Biochemist: The target is an S1 motif domain-containing protein from Planctomycetota: MIKGIQEQTGTTIEVEEDGTIYISCLGGDGHLRAREIIESITQPPEVGRIYEQAKVVSVKDFGVFVEIVPGVEGLCHISELSEGYVKNVEDVCKMGDLISVKLILIDDQGRLKLSRKAALIETKKKQKPEEK

The starting nanobody, numbered sequentially along its chain, is: DVQLQESGGGSVQAGGSLTLSCTASGLGYYNHLMGWYRQAPGKERELIATIDSTGVTYYKDSVQGRFIITRDNTGDNTKSTVTLQMNRLKPEDTAVYYCNTFDIYLRRETWGQGTRVTVSS

This is the structural model for those sequences.
Amino acid sequence: MIKGIQEQTGTTIEVEEDGTIYISCLGGDGHLRAREIIESITQPPEVGRIYEQAKVVSVKDFGVFVEIVPGVEGLCHISELSEGYVKNVEDVCKMGDLISVKLILIDDQGRLKLSRKAALIETKKKQKPEEK
Amino acid sequence: DVQLQESGGGSVQAGGSLTLSCTASGLGYYNHLMGWYRQAPGKERELIATIDSTGVTYYKDSVQGRFIITRDNTGDNTKSTVTLQMNRLKPEDTAVYYCNTFDIYLRRETWGQGTRVTVSS
């Protein structure tokens, strides 16, 4: 919701009828954070993207449903919750948790398959300095 | 709606093998997660194995290495048969085994009627 973004970032957000979005603030760089948030929720889901701070909205024996952006949910199967064996979903994830997940597949019906395991692996790579 | 037909089960001596089968029909074109649960008398029903539409499996550690779940889909994905090959059975495997499907799009479960497996020492 635009109001929440404005409050979190200290910005004013205006949306024109043609879809153009203006972001302004009186000081600091809150407009950069607001732009990042808006871009993350306005882009269509893309295979290979990591969604940080995705909210666990349902917990099942076989996995969790995770909201990656408002109104868009995917399933993270128990086999994708961690690099190692997961005995119970509740040992790793609880309702309301914020987790990082990678979108690894969009099926023919548009449903999203998520992987926390893949996101964790990619985070480990980023912790090592690289030249590029 | 999804309908499940379970088969297999029965009595076997410890060390023996059984194969359970579950045919799900009415799936439409939606992905369904399929799996097996079991419930021993006086105990909670527990998930023991799952298999998704692409063949990715999960096993509870109590059955890992002894049970094998496989899935055969029709060409149009309206019907799937899931098989649970149970090897080196132990008396503690005695339970009612339930086939389960979960429609990921509709968030709807369908359960089989249950198939009794008895393992005698």
């Amino acid at each position: 919701m635009i109001k929440g973004i404005q409050e979190q970032t200290g910005t004013t957000i205006e949306v024109e009828e043609d879809g153009t979005i203006y972001i302004s603030c009186l000081g600091g760089d809150g407009h950069l954070r607001a732009r990042e948030i808006i871009e993350s929720i306005t882009q269509p889901p893309e295979v290979g993207r990591i969604y940080e701070q995705a909210k666990v909205v349902s917990v099942k024996d076989f996995g969790v449903f995770v909201e990656i952006v408002p109104g868009v949910e995917g399933l993270c199967h128990i086999s994708e919750l961690s690099e190692g064996y997961v005995k119970n979903v509740e040992d790793v994830c609880k309702m309301g948790d914020l987790i990082s997940v990678k979108l690894i597949l969009i099926d023919d019906q548009g449903r999203l398959k998520l992987s926390r395991k893949a996101a964790l692996i990619e985070t480990k790579k980023k912790q090592k300095p690289e030249e590029k | 709606d999804v309908q499940l037909q379970e088969s297999g089960g029965g009595s076997v001596q410890a060390g023996g093998s059984l194969t359970l089968s579950c045919t799900a029909s009415g799936l439409g074109y939606y992905n369904h997660l399929m799996g097996w649960y079991r419930q021993a008398p006086g105990k909670e029903r527990e998930l023991i194995a799952t298999i998704d539409s692409t063949g990715v499996t999960y096993y509870k550690d109590s059955v890992q290495g002894r049970f094998i779940i496989t899935r055969d889909n029709t060409g149009d994905n309206t019907k799937s048969t899931v098989t649970l090959q149970m090897n080196r059975l132990k008396p503690e495997d005695t339970a009612v085994y339930y086939c389960n499907t979960f429609d990921i799009y509709l968030r709807r479960e369908t359960w089989g009627q249950g198939t009794r497996v008895t393992v005698s020492s």

Structural biologist: All structures and outcomes here are computed predictions, untested by experiment.

Biochemist: Quick sanity check on L33S with R107L in the binder: gain, loss, or wash?

Structural biologist: A large predicted loss, so the starting design remains our reference. Leu33 rests against target Phe62 and His77, while Arg107 lies on target Phe65 and forms a salt bridge with Glu73. The variant has no reliable binding pose, and either mutation could be responsible.

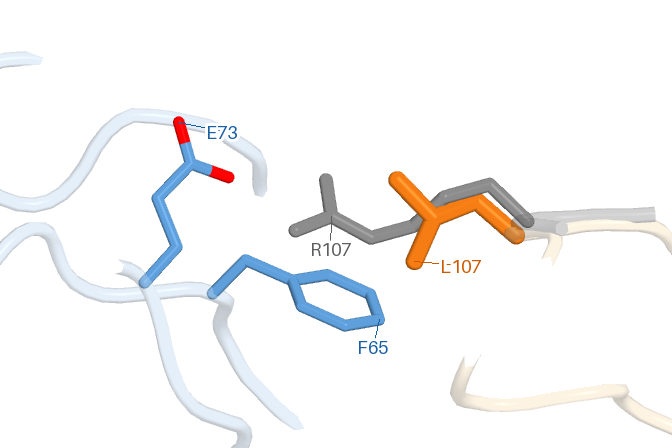
R107L overlaid on the reference pose, with the old side chain gray, the new one orange, and target Phe65 and Glu73 blue. Throughout, dashed lines are the polar contacts of just the one model drawn; a bond that most other predictions lack is treated as absent in the text.

Biochemist: Is V56E expected to enhance or reduce affinity?

Structural biologist: Expected to enhance it greatly. Val56 has no steady contact, whereas glutamate forms a salt bridge with target Lys113, hydrogen-bonds to Ser79, and packs against Ser79 and Glu80. These gains apparently outweigh the like charge of Glu80. This becomes the reference.

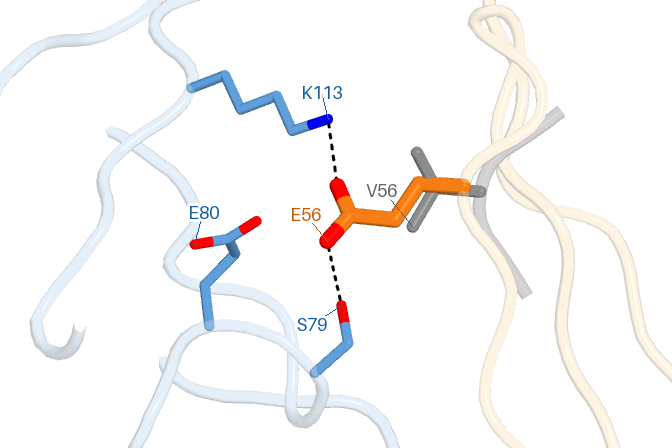
V56E with target Ser79, Glu80 and Lys113.

Biochemist: True or false: relative to the reference, D103Q would favor binding.

Structural biologist: True, by prediction, and it is kept. Neither side chain steadily touches the target, so the effect may be indirect. Binder Tyr29 and Asn31 gain backbone hydrogen bonds to target Gln109, and Asn31 also bonds to target Asp108. Meanwhile, Tyr29 stops packing against Gln109, and binder Leu33 and Thr50 lose contacts with target His77.

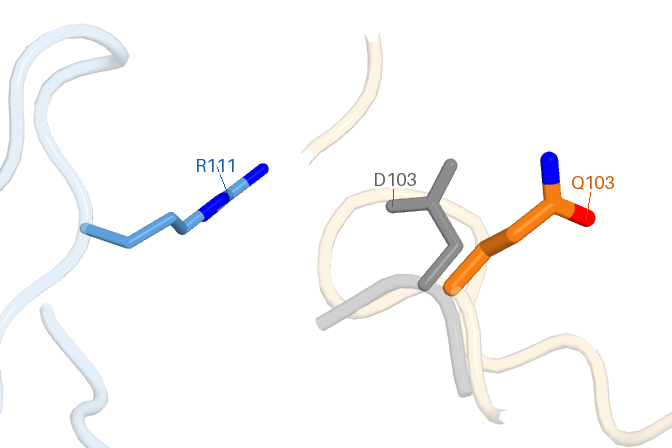
D103Q with target Arg111.

Biochemist: Is T54D a gain, a loss, or a wash?

Structural biologist: A large computed loss. Thr54 sits against target Leu105 and hydrogen-bonds to Lys113. Aspartate makes a salt bridge with that lysine but gives up the leucine. With binder Asp52 and Glu56 already paired to Lys113, another charge probably cannot repay the lost packing.

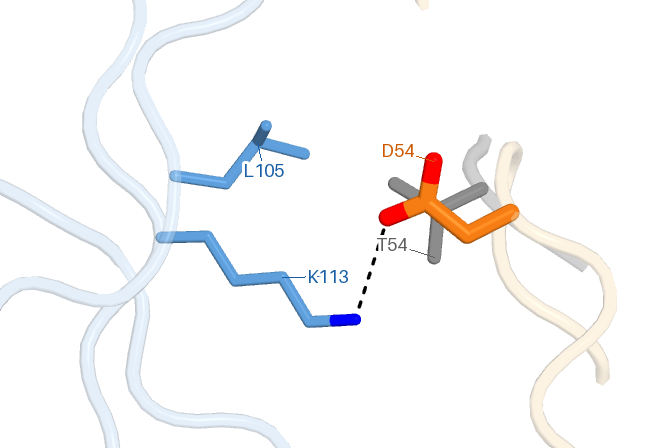
T54D with target Leu105 and Lys113.

Biochemist: Should N31L raise or lower affinity?

Structural biologist: It is expected to lower it sharply. Asn31, in CDR1, hydrogen-bonds to target Asp107 and Asp108 and, through its backbone, to Gln109. Leucine loses these bonds and only grazes target Arg111. This acidic patch seems to need a polar partner.

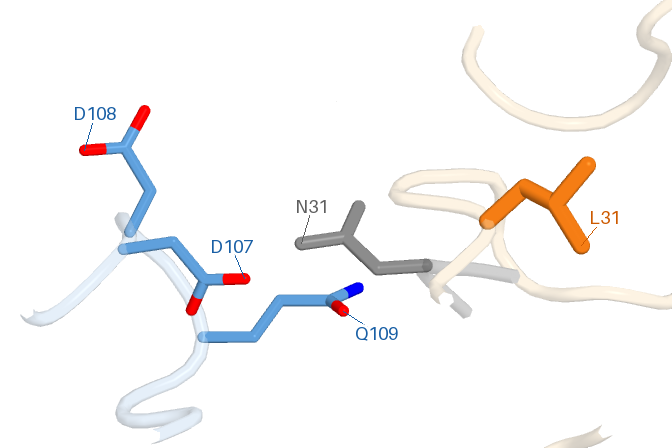
N31L with target Asp107, Asp108 and Gln109.

Biochemist: True or false: R107Y would favor binding.

Structural biologist: False; it is predicted to disfavor binding strongly, and no dependable pose emerges. Tyrosine could in principle stack on target Phe65, but it lacks arginine's flexibility and its positive charge for Glu73.

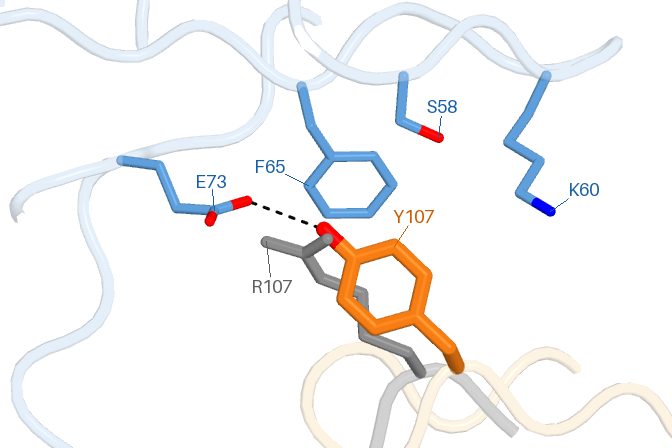
R107Y with target Ser58, Lys60, Phe65 and Glu73.

Biochemist: Quick check on T54P with Y58R: gain, loss, or wash?

Structural biologist: A large modelled loss, with no convincing placement. Proline removes the hydroxyl that bonds to target Lys113. Arginine replaces a tyrosine that nestles against target Ile78 and Tyr85 and hydrogen-bonds to the backbone of Val86 and Lys87. This variant cannot separate the two CDR2 mutations.

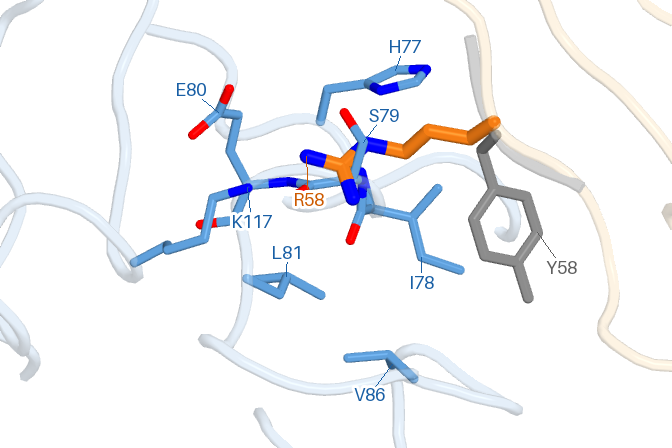
Y58R overlaid on the reference pose, with target residues including His77, Ile78 and Val86.

Biochemist: Is Y30T expected to be affinity-enhancing or affinity-reducing?

Structural biologist: Expected to be neither, so the reference stands. Both residues merely brush target Gln109, suggesting that this CDR1 ring contributes little.

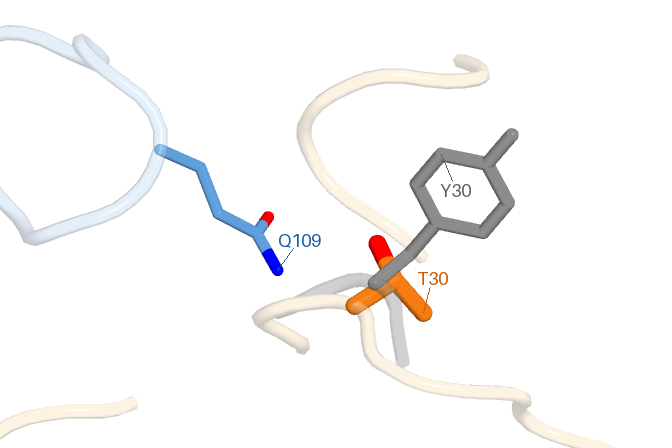
Y30T with target Gln109.

Biochemist: True or false: L33N with E109L would improve on the reference.

Structural biologist: False; predicted binding is far worse, and the pose becomes uncertain. Leu33 here contacts target Phe62 and Leu75, while binder Glu109 hardly reaches Phe62. A polar amide against that hydrophobic surface is a plausible cause, though neither mutation is isolated.

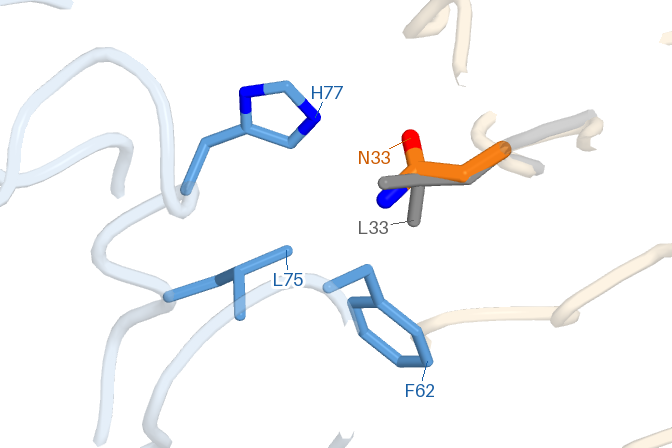
L33N overlaid on the reference pose, with target Phe62, Leu75 and His77.

Biochemist: Gain, loss, or wash for Y58N?

Structural biologist: A large predicted loss, without a trustworthy pose. Asparagine can hydrogen-bond, but it is probably too short to cover target Ile78 and Tyr85 and reach the backbone as tyrosine does.

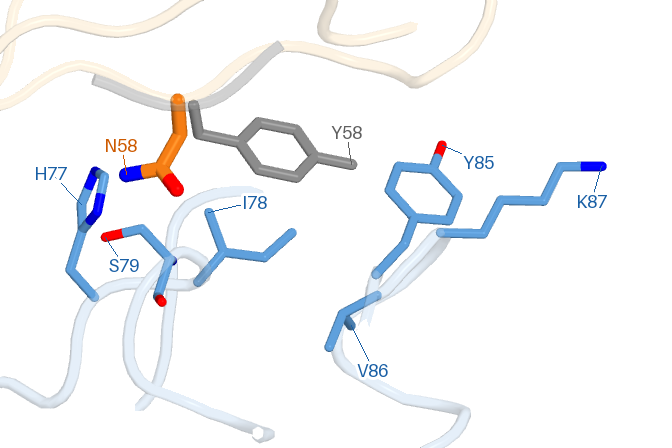
Y58N with target Ile78, Tyr85, Val86 and Lys87.

Biochemist: Would L33V with I51Q enhance or reduce affinity?

Structural biologist: They are expected to enhance it, and both enter the reference. Valine keeps target Phe62 but releases Leu75. Gln51 skims target His77, where Ile51 has no steady contact. Its neighbor Thr50 gains packing against Phe62 and recovers its hydrogen bond to His77. The surfaces may fit together better, but neither mutation can be credited alone.

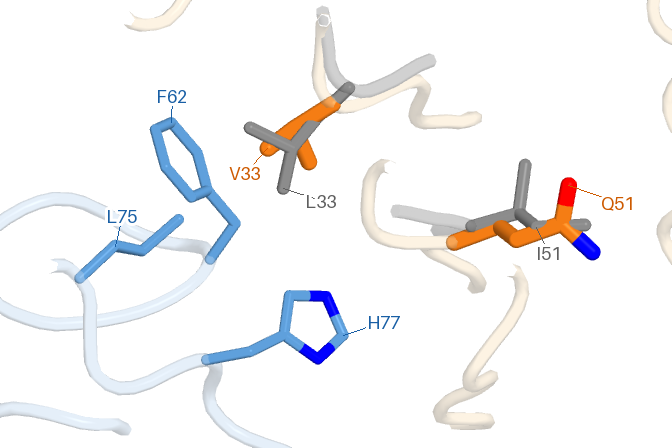
L33V and I51Q with target Phe62, Leu75 and His77.

Biochemist: True or false: V33L with I104F would favor binding.

Structural biologist: False; the pair is predicted to disfavor it. Position 33 touches target Phe62 either way. In CDR3, Ile104 contacts target Arg111, and phenylalanine adds Phe65 and Leu75. However, binder Thr50 loses its packing against Phe62, and binder Tyr105 against Arg111. The extra bulk may displace useful neighbors.

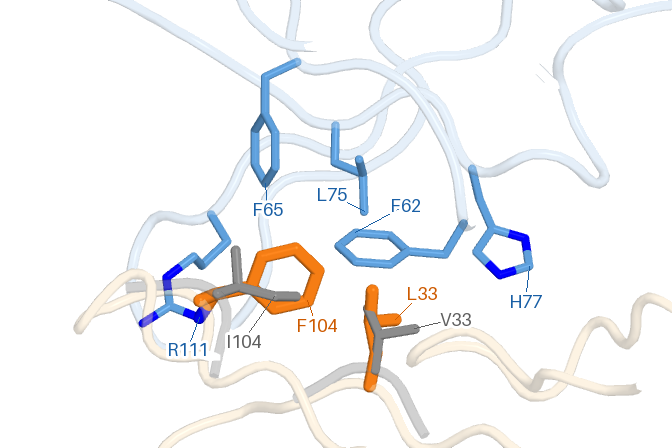
V33L and I104F with target Phe62, Phe65, Leu75, His77 and Arg111.

Biochemist: Sanity check on Y58M: gain, loss, or wash?

Structural biologist: A large computed loss, with no settled pose. Methionine is hydrophobic but has neither a ring for target Ile78 and Tyr85 nor a hydroxyl for the nearby backbone. Together with Y58N, this suggests the site needs tyrosine's combination.

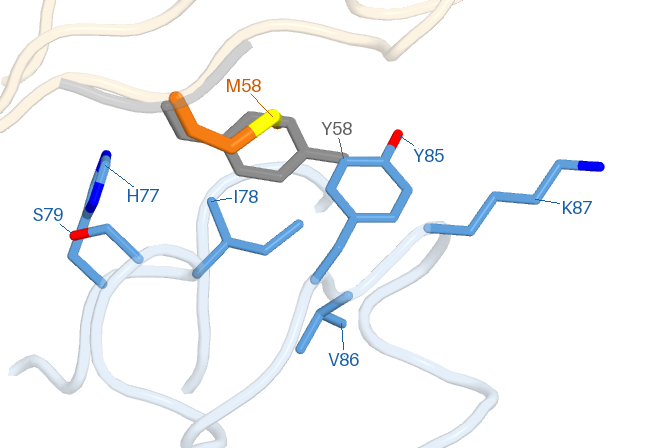
Y58M with target Ile78, Tyr85, Val86 and Lys87.

Biochemist: Is Y29M expected to strengthen or weaken binding?

Structural biologist: Expected to do neither, so Tyr29 stays. Its hydrogen bond to target Gln109 comes from the backbone, and methionine preserves it.

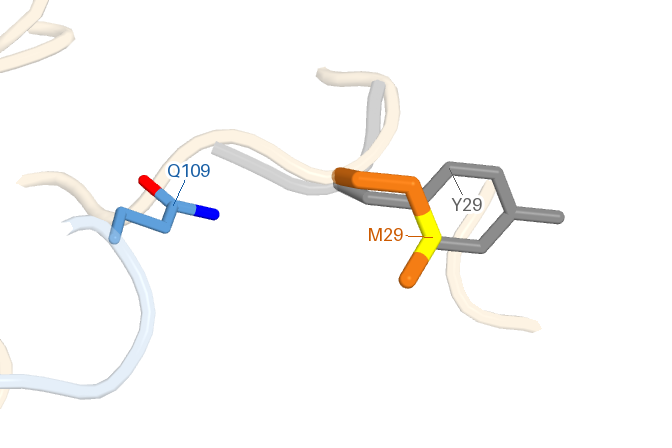
Y29M with target Gln109.

Biochemist: True or false: relative to the reference, D52P would favor binding.

Structural biologist: False; modelled binding weakens. Proline still leans on target His77 but loses aspartate's salt bridge to Lys113, and binder Glu56 stops packing against target Ser79 and Glu80. A new backbone hydrogen bond from binder Thr54 to Lys113 apparently does not compensate.

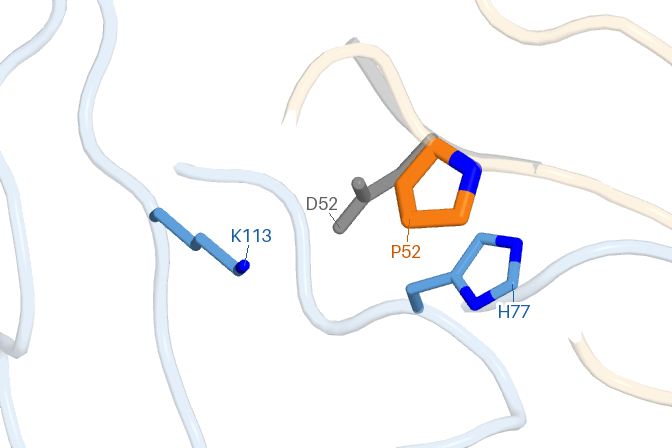
D52P with target His77 and Lys113.

Biochemist: Y105W with R107N: gain, loss, or wash?

Structural biologist: A predicted loss. Tryptophan lies against target Arg111, as tyrosine does. Asn107 gives up target Phe65 and Glu73 and scarcely reaches the target's Lys60. That looks the likelier cause, though the mutations come together. A new hydrogen bond from binder Tyr37 to target Asp61 does not rescue the variant.

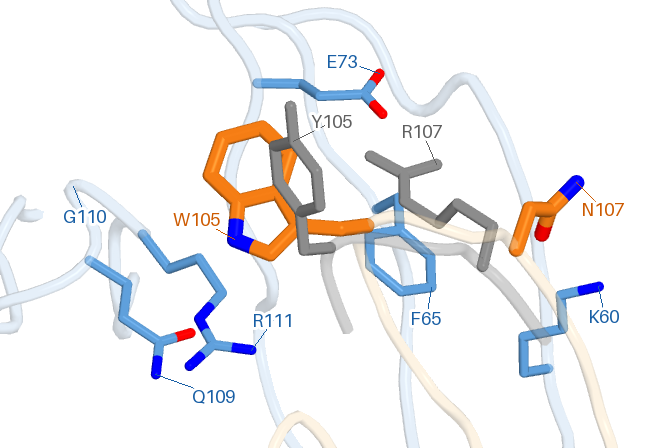
Y105W and R107N with target Lys60, Phe65, Glu73 and Arg111.

Biochemist: Is V33K expected to enhance or reduce affinity?

Structural biologist: Expected to reduce it greatly, leaving no reliable pose. Valine sits against target Phe62, and burying a long, charged lysine there is probably costly.

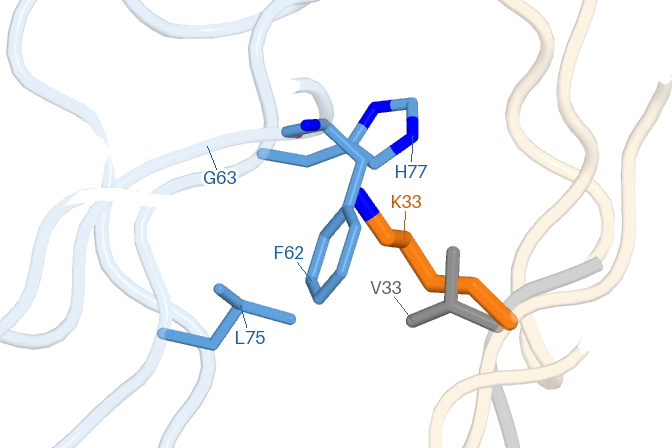
V33K overlaid on the reference pose, with target Phe62, Gly63, Leu75 and His77.

Biochemist: Which design comes out best overall?

Structural biologist: The one carrying L33V, I51Q, V56E and D103Q, which has a confidently modelled interface and is predicted to bind far better than the start: DVQLQESGGGSVQAGGSLTLSCTASGLGYYNHVMGWYRQAPGKERELIATQDSTGETYYKDSVQGRFIITRDNTGDNTKSTVTLQMNRLKPEDTAVYYCNTFQIYLRRETWGQGTRVTVSS

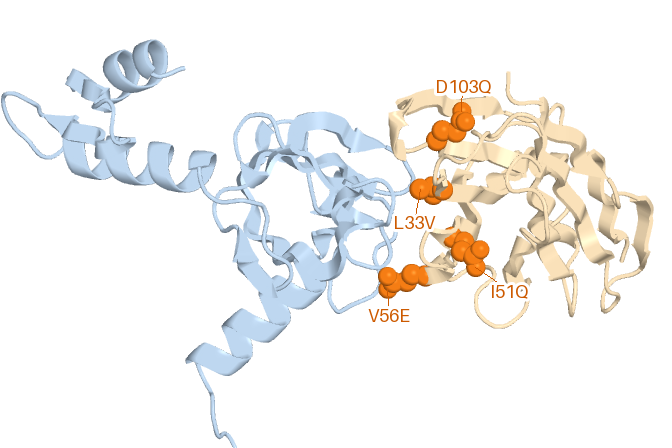
The final complex, with the target pale blue, the binder pale orange, and side chains that differ from the start as orange spheres.

Biochemist: What does this target want from a binder?

Structural biologist: In CDR2, the predictions favor acidic residues at 52 and 56 for target Lys113, threonine at 54 against Leu105, and tyrosine at 58 for both packing and bonds to the target backbone. In CDR1, they favor asparagine at 31 for target Asp107 and Asp108, and a compact hydrophobic residue at 33 for Phe62. In CDR3, they favor arginine at 107, spanning target Phe65 and Glu73. Binder Phe102, never varied, covers target Lys60, Phe62 and Phe65, while binder Ile104 and Tyr105 meet target Arg111.

Binder positions 29 and 30 appear tolerant. The predictions argue against polar or charged residues at 33, leucine at 31, proline at 52, aspartate at 54, and replacing Tyr58 or Arg107. They also caution against added bulk that wins new contacts at the expense of existing ones.